# Mutational analysis of a minibinder against PilZ

The target was the type IV fimbriae assembly protein PilZ from Acidithiobacillaceae.

Target sequence: MELQAEAGGAAKALSVVLRDATAVQRYYMPNIKGGGVLVETLNLLPIGTEVLLMITLPDGQPRAPVMGKVVWVTPPDNREGRPPAIGVQFVNDRSGVLIRIQNALSGLPRNDGEVLSF

Starting binder sequence: NSEEKIYKEILERFLKWLKKKHPKEYKEYIKNGNGEYEPNFIYEMSDEIMDKFEEFIEEEDKNQ

Folding the sequences together gives this model.
């Protein structure tokens, strides 16, 4: 019987707080299928790790749970001055987080030639 | 399925932590029929329990 916490890692929950539309724009990853979010963290989980995200959006609605999968990890070498982060793809978005993100982005001033609808 | 396994593992750790750190809220959570594995636990938390869940996440992130 399986108690393989180290083989698959312990299941993790991550809190992501996006306080305004600018933060949503900065951390939302539109090019990921189904959407995703960049999470700044020192706990750089391996690619493929499944996590539970608790996402706070600036729309006044309750925090939204969504399962995610790590699809990207910044290098631990901080030579570029970039903060450590993981990219997490939404999986089975039952809370409708993607739609809420897109709604939050619709309030931003338009940049000519840029569309934030994905 | 693996999604249900993840929810169960997180819930079990959260409830253990909640019982220790916030026993009153733990008792209320269990009293209302919560406390067994349920794949929807995360979608049905009250605001009060959700605040405790965020505290739990923050502590796990710090303490490993």
């Amino acid at each position: 019987m399986e108690l393989q916490a180290e083989a698959g890692g312990a299941a993790k929950a991550l809190s992501v707080v996006l306080r305004d539309a600018t933060a949503v724009q900065r951390y939302y990853m539109p090019n990921i299928k189904g959407g995703g979010v960049l999470v700044e963290t020192l706990n750089l989980l391996p690619i493929g790790t499944e996590v539970l995200l608790m996402i706070t959006l600036p729309d006044g609605q309750p925090r939204a749970p969504v399962m995610g999968k790590v699809v990207w990890v910044t290098p631990p070498d901080n030579r570029e001055g970039r903060p450590p982060a993981i990219g997490v793809q939404f999986v089975n978005d039952r809370s409708g987080v993607l739609i809420r993100i897109q709604n939050a982005l619709s309030g931003l001033p338009r940049n000519d030639g840029e569309v934030l609808s994905f | 399925n693996s999604e249900e396994k993840i929810y169960k593992e997180i819930l079990e750790r959260f409830l253990k932590w909640l019982k220790k750190k916030h026993p009153k809220e733990y008792k209320e959570y269990i009293k209302n029929g919560n406390g067994e594995y349920e794949p929807n636990f995360i979608y049905e938390m009250s605001d009060e329990i959700m605040d405790k869940f965020e505290e739990f996440i923050e502590e796990e992130d710090k303490n490993q």

All structures and binding effects were computed rather than measured.

## Step 1: p.Ile6Asn + p.Glu9Arg

With p.Ile6Asn + p.Glu9Arg, predicted affinity fell sharply relative to the starting design, the initial template. In the binder's first helix, Ile6 had rested against target Ala11, Glu50 and Met67, and Glu9 against Ala11. The variant could not be placed reliably. Polar asparagine may have suited this largely nonpolar patch poorly, although the charge reversal at position 9 could also have contributed.

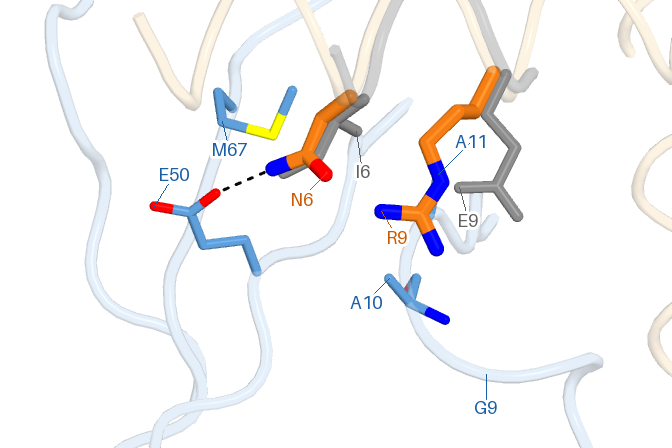
p.Ile6Asn + p.Glu9Arg near target Ala11, Glu50 and Met67, with old side chains gray, new ones orange and target residues blue. These views use one predicted model apiece and draw its polar contacts as dashes; the text goes by what most predictions agree on, which may be fewer bonds.

## Step 2: p.Glu9Arg + p.Tyr26Ile + p.Ile57Leu

The computed effect of p.Glu9Arg + p.Tyr26Ile + p.Ile57Leu was strongly unfavorable for binding. Binder Ile57, in helix 3, had covered target strand residues Ala13, Leu14, Ser15 and Met54, whereas binder Tyr26, in helix 2, had made no persistent contact. No dependable complex emerged, leaving each mutation's share of the loss unresolved.

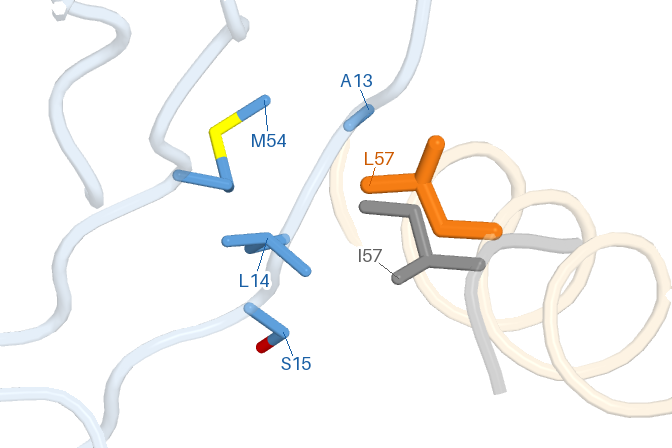
p.Ile57Leu beside target Ala13, Leu14, Ser15 and Met54.

## Step 3: p.Glu54Arg

The p.Glu54Arg variant was predicted to be highly detrimental. In helix 3, binder Glu54 had formed a hydrogen bond with target Ser15 and a salt bridge with target Arg63. The variant's binding mode was uncertain, but placing a positive charge beside Arg63 probably turned attraction into repulsion.

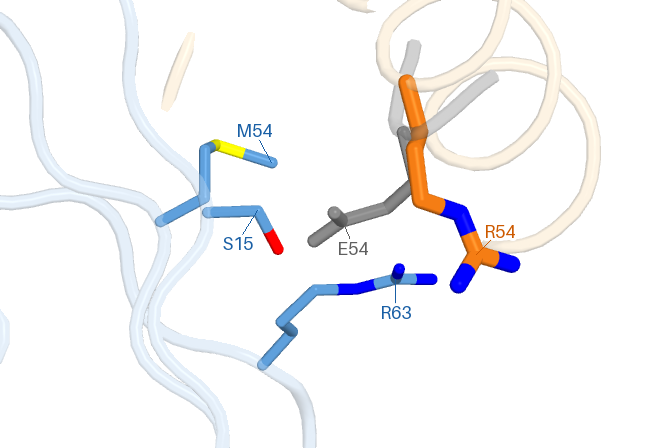
p.Glu54Arg with target Ser15, Met54 and Arg63.

## Step 4: p.Ile10Leu + p.Met50Gln

Against the template, p.Ile10Leu + p.Met50Gln won on predicted affinity. In helix 1, binder Leu10 kept isoleucine's contacts with target Ala11, Ala13 and Leu52 and added Lys12. In helix 3, binder Gln50 stayed against target Arg63 but lacked methionine's contact with Met54. Leucine's different branching, a polar amide beside the arginine, or both may have helped. This variant became the template.

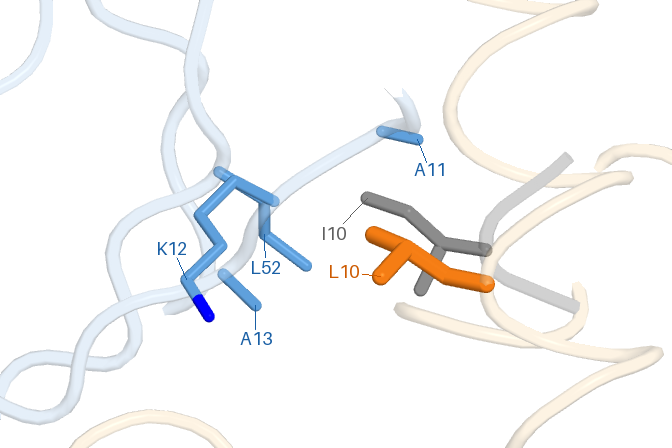
p.Ile10Leu among target Ala11, Lys12, Ala13 and Leu52.

## Step 5: p.Gln50Phe

With p.Gln50Phe, modelled affinity dropped far below the template's. The ring reached target Met54 and Pro65 as well as Arg63, and binder Glu58 gained a salt bridge to Arg63. However, binder Ile42 lost target Leu52 and Met54, and binder Leu10 lost target Lys12. The bulky ring apparently made its contacts at the expense of packing elsewhere.

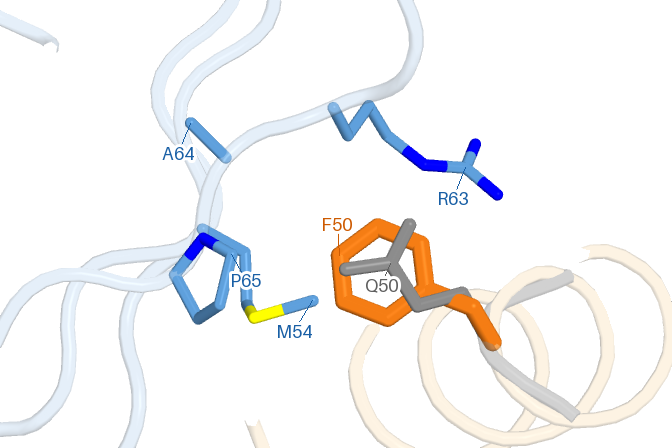
p.Gln50Phe near target Met54, Arg63 and Pro65, with the old binder superposed on the new pose.

## Step 6: p.Ile6Met

The predicted effect of p.Ile6Met was unfavorable for binding. Binder Met6 retained target Ala11, Glu50 and Met67 and extended to Val51 and Leu52, while binder Tyr7 lost contact with Met67. The longer, more flexible side chain may have disturbed its neighbor and cost more to immobilize than isoleucine.

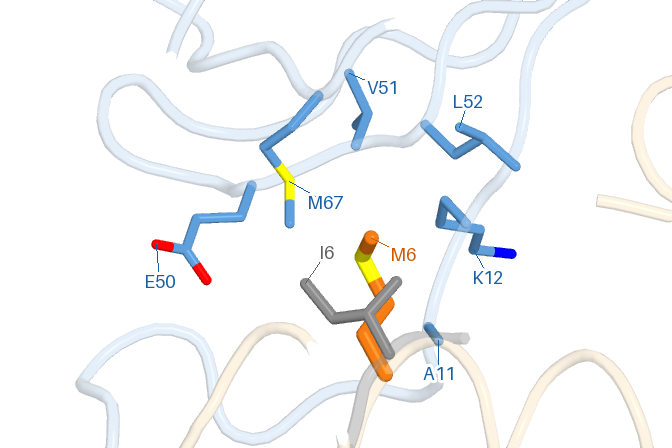
p.Ile6Met with target Ala11, Glu50, Val51, Leu52 and Met67.

## Step 7: p.Glu38Ser + p.Ile42Val + p.Asp47Ser

For p.Glu38Ser + p.Ile42Val + p.Asp47Ser, the computed verdict was beneficial. In the binder's loop, the smaller Val42 kept target Leu52 and Pro65 but released Met54, which binder Met45 now contacted. Binder Phe53 also gained target Ala13. Binder loop position 38 still had no lasting contact, and Ser47 in helix 3 only grazed target Arg63. Repacking around Met54 may explain the gain, though no mutation was tested alone. All three entered the template.

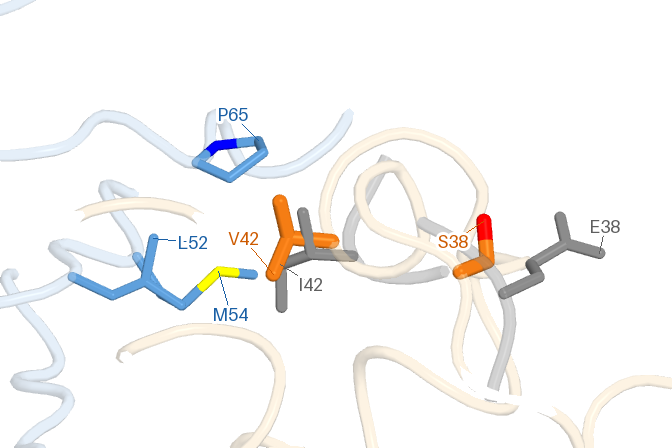
p.Ile42Val + p.Glu38Ser with target Leu52, Met54 and Pro65.

## Step 8: p.Ser2Lys + p.Tyr43Ser

The p.Ser2Lys + p.Tyr43Ser variant lost heavily to the template on predicted affinity. Binder Ser2, in helix 1, had hydrogen-bonded to target Glu50, and binder loop residue Tyr43 had lain against target Pro65 and Arg94. The variant had no reliable placement. Serine was probably too small to replace the ring, although losing Ser2 may also have mattered.

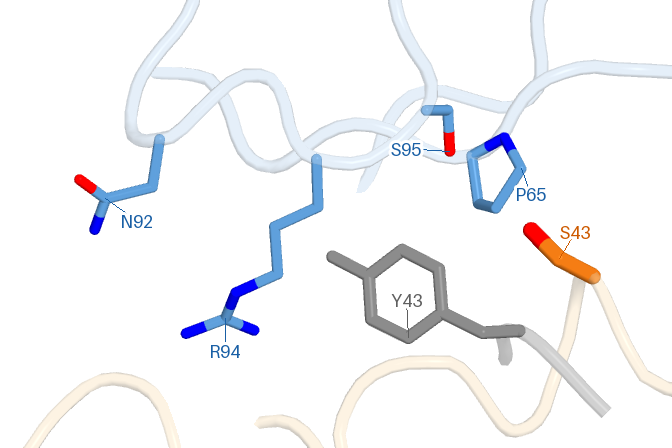
p.Tyr43Ser near target Pro65, Asn92, Arg94 and Ser95.

## Step 9: p.Leu10Ile + p.Ser47Asp + p.Gln50Met

Restoring three starting residues through p.Leu10Ile + p.Ser47Asp + p.Gln50Met greatly decreased predicted affinity. Binder positions 10 and 47 kept their partners. In the current template, however, Gln50 hydrogen-bonded to the backbone of target Arg63, a bond methionine did not reproduce. Binder Glu9, Met45 and Phe53 also lost packing against target Ala11, Met54 and Ala13, respectively, suggesting a looser fit across the interface.

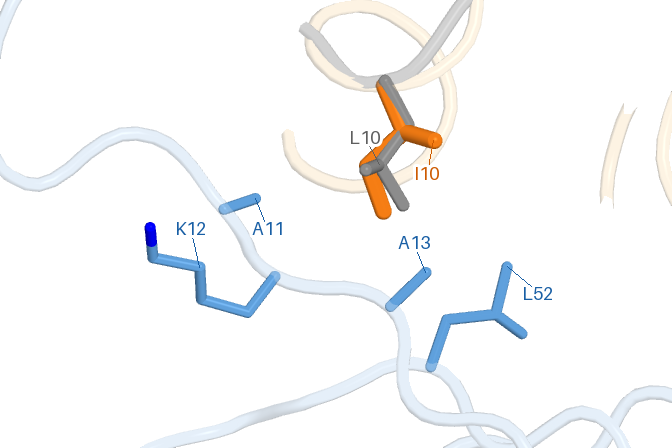
p.Leu10Ile among target Ala11, Lys12, Ala13 and Leu52.

## Step 10: p.Tyr7Leu

The modelled effect of p.Tyr7Leu was favorable for binding. In helix 1, binder Leu7 met target Leu52 and Met67 as tyrosine had, while binder Val42 lost Leu52 and binder Phe53 lost target Ala13. These contacts did not explain the gain; a compact aliphatic group may simply have fitted the hydrophobic patch better. The mutation was carried forward.

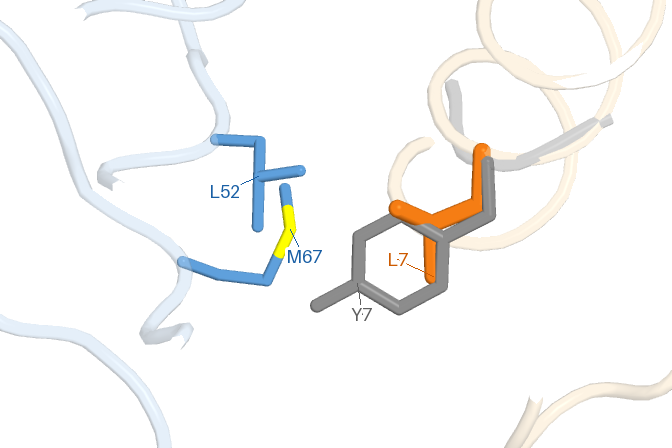
p.Tyr7Leu against target Leu52 and Met67.

## Step 11: p.Glu9Leu + p.Tyr43Gln

The p.Glu9Leu + p.Tyr43Gln variant was predicted to be detrimental. Binder Leu9 still touched target Ala11 but lacked glutamate's hydrogen bond to its backbone, and binder Gln43 kept target Pro65 but not Arg94. Binder Val42 replaced Met45 and Gln50 against target Met54, and Gln50 lost its bond to the target backbone. The missing polar interactions plausibly contributed.

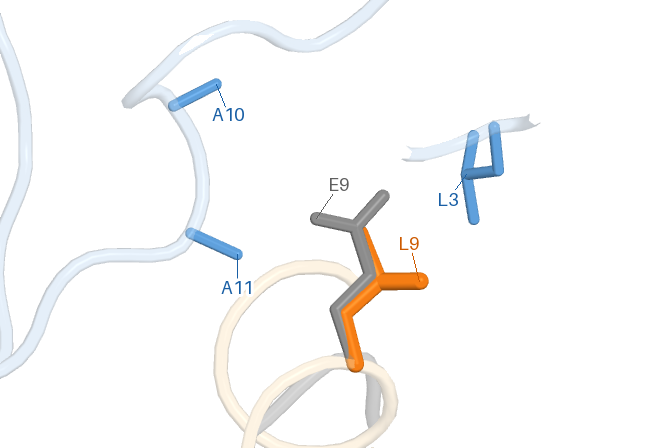
p.Glu9Leu near target Leu3, Ala10 and Ala11.

## Step 12: p.Leu11Arg + p.Tyr43Ala + p.Ile57Leu

Against the template, p.Leu11Arg + p.Tyr43Ala + p.Ile57Leu lost on computed affinity by a wide margin. Binder position 11, in helix 1, had no stable target contact before or after. Binder Ala43 lost target Arg94, and binder Leu57 kept target Ala13 but lost Leu14 and Met54, suggesting that isoleucine's shape mattered. The changes at binder Val42, Met45 and Gln50 seen in step 11 recurred.

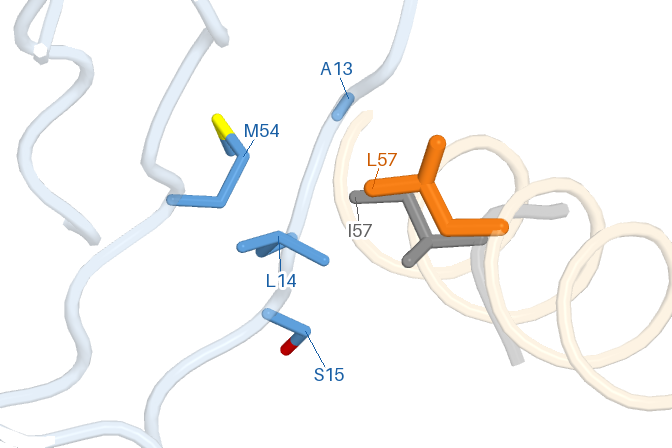
p.Ile57Leu with target Ala13, Leu14, Ser15 and Met54.

## Step 13: p.Leu10Arg

With p.Leu10Arg, predicted affinity decreased steeply relative to the template. Binder Leu10 had nestled among target Ala11, Lys12, Ala13 and Leu52, and the variant yielded no trustworthy complex. A long, charged side chain was probably hard to accommodate on this mostly nonpolar surface.

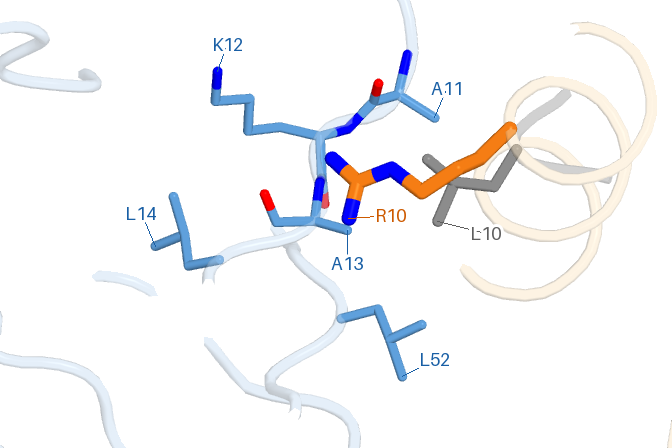
p.Leu10Arg near target Ala11, Lys12, Ala13 and Leu52, with the variant superposed on the template's pose.

## Step 14: p.Ser2Lys + p.Arg13Ile + p.Gln50Trp

The expected effect of p.Ser2Lys + p.Arg13Ile + p.Gln50Trp was very unfavorable for binding. Each mutated position lost a hydrogen bond: binder position 2 to target Glu50, position 13 in helix 1 to the backbone of target Ala11, and position 50 to that of target Arg63. Binder Trp50 still touched target Met54 and Arg63, but the binder shifted, its Ile6 leaving Ala11 and its Met45 leaving Met54. Both the lost bonds and tryptophan's bulk could have contributed.

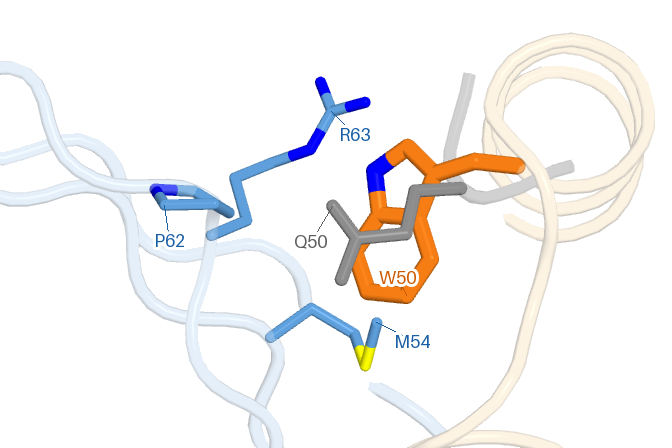
p.Gln50Trp beside target Met54, Pro62 and Arg63.

## Step 15: p.Val42Tyr + p.Tyr43Ala

For p.Val42Tyr + p.Tyr43Ala, the computed verdict was severely detrimental. Binder Tyr42 added target Met54 to valine's contact with Pro65, but binder Ala43 held neither Pro65 nor target Arg94. Binder Met45 and Gln50 left Met54, and Gln50 lost its bond to the target backbone. A ring one position earlier in the loop seemed unable to substitute for Tyr43.

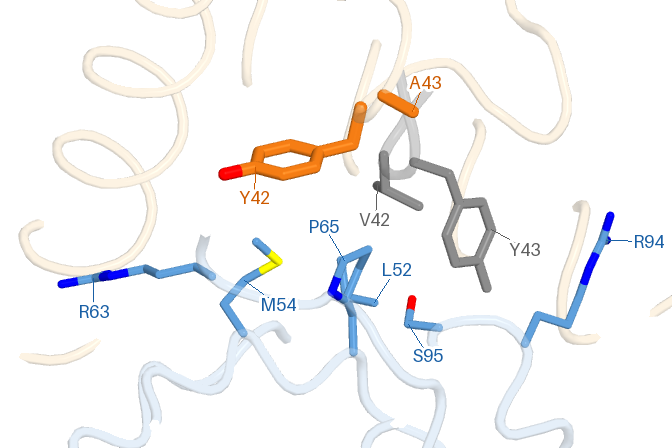
p.Val42Tyr + p.Tyr43Ala with target Met54, Arg63, Pro65 and Arg94.

## Step 16: p.Glu9Gln + p.Tyr43Phe + p.Asp51Ala

The p.Glu9Gln + p.Tyr43Phe + p.Asp51Ala variant trailed the template on predicted affinity. Binder Phe43 preserved the contacts with target Pro65 and Arg94. However, binder Gln9 lacked the backbone bond to target Ala11, binder Ala51 in helix 3 lacked the salt bridge to target Arg63, and binder Met45 left target Met54. The polar losses offered a likely explanation, though a role for tyrosine's hydroxyl was not excluded.

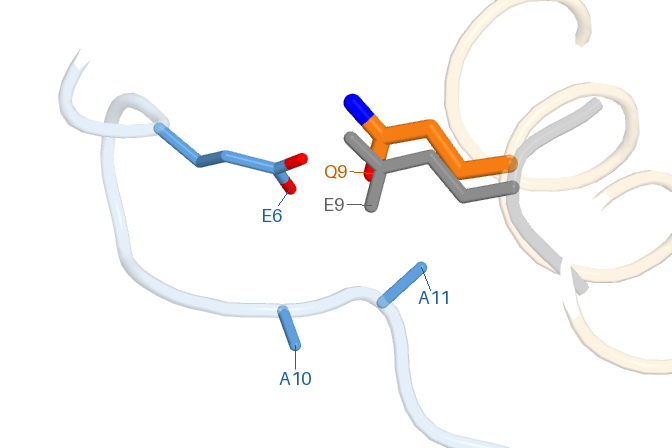
p.Glu9Gln near target Glu6, Ala10 and Ala11.

## Step 17: p.Leu7Trp + p.Gln50Ile

With p.Leu7Trp + p.Gln50Ile, modelled affinity fell far below the template's, and the binder's position became uncertain. Tryptophan may have been too large for the site on target Leu52 and Met67, while isoleucine lacked the amide that could bond to the backbone of target Arg63.

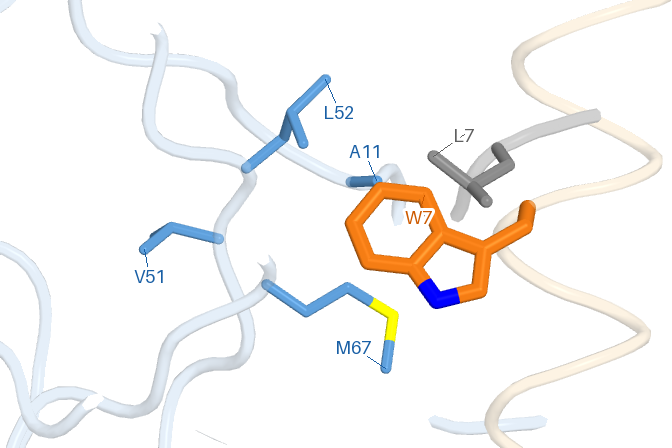
p.Leu7Trp with target Ala11, Val51, Leu52 and Met67.

## The final design and what the predictions favored

The best design came from step 10 and was predicted to bind far better than the start. It carried p.Tyr7Leu + p.Ile10Leu + p.Glu38Ser + p.Ile42Val + p.Asp47Ser + p.Met50Gln.

Final binder sequence: NSEEKILKELLERFLKWLKKKHPKEYKEYIKNGNGEYSPNFVYEMSSEIQDKFEEFIEEEDKNQ

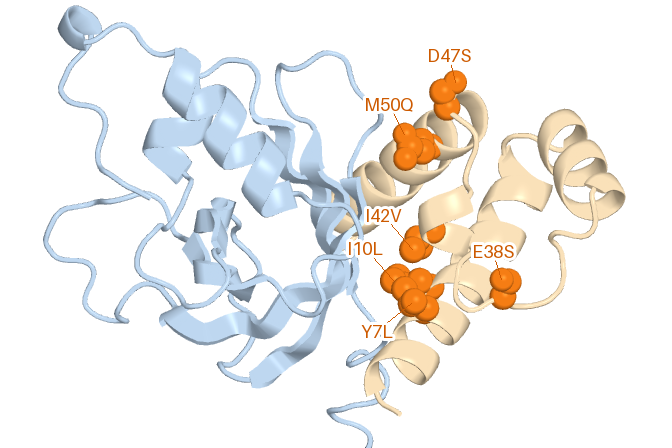
The final complex, with the target pale blue, the binder pale orange and side chains differing from the start as orange spheres.

The predictions favored medium-sized aliphatic residues on the target's nonpolar surface at Ala11, Ala13, Leu52, Met54 and Met67. Binder Ile6, Leu7, Leu10 and Ile57 covered it, alongside Met45 and Phe53. In the binder's loop, a small Val42 and an aromatic Tyr43 suited target Pro65, with the ring also reaching Arg94.

Around target Arg63, the predictions favored acids at binder positions 51 and 54 and glutamine at 50. Binder Ser2, Glu9 and Arg13 supplied hydrogen bonds to target Glu50 or the Ala11 backbone.

Single mutations argued against arginine at binder position 10 or 54, methionine at 6 and phenylalanine at 50. Combined mutations argued, less directly, against removing the ring at 43, placing tryptophan at 7 or leucine at 57, and giving up hydrogen bonds. Side chains that reached more of the target while costing other residues their contacts did not improve predicted binding.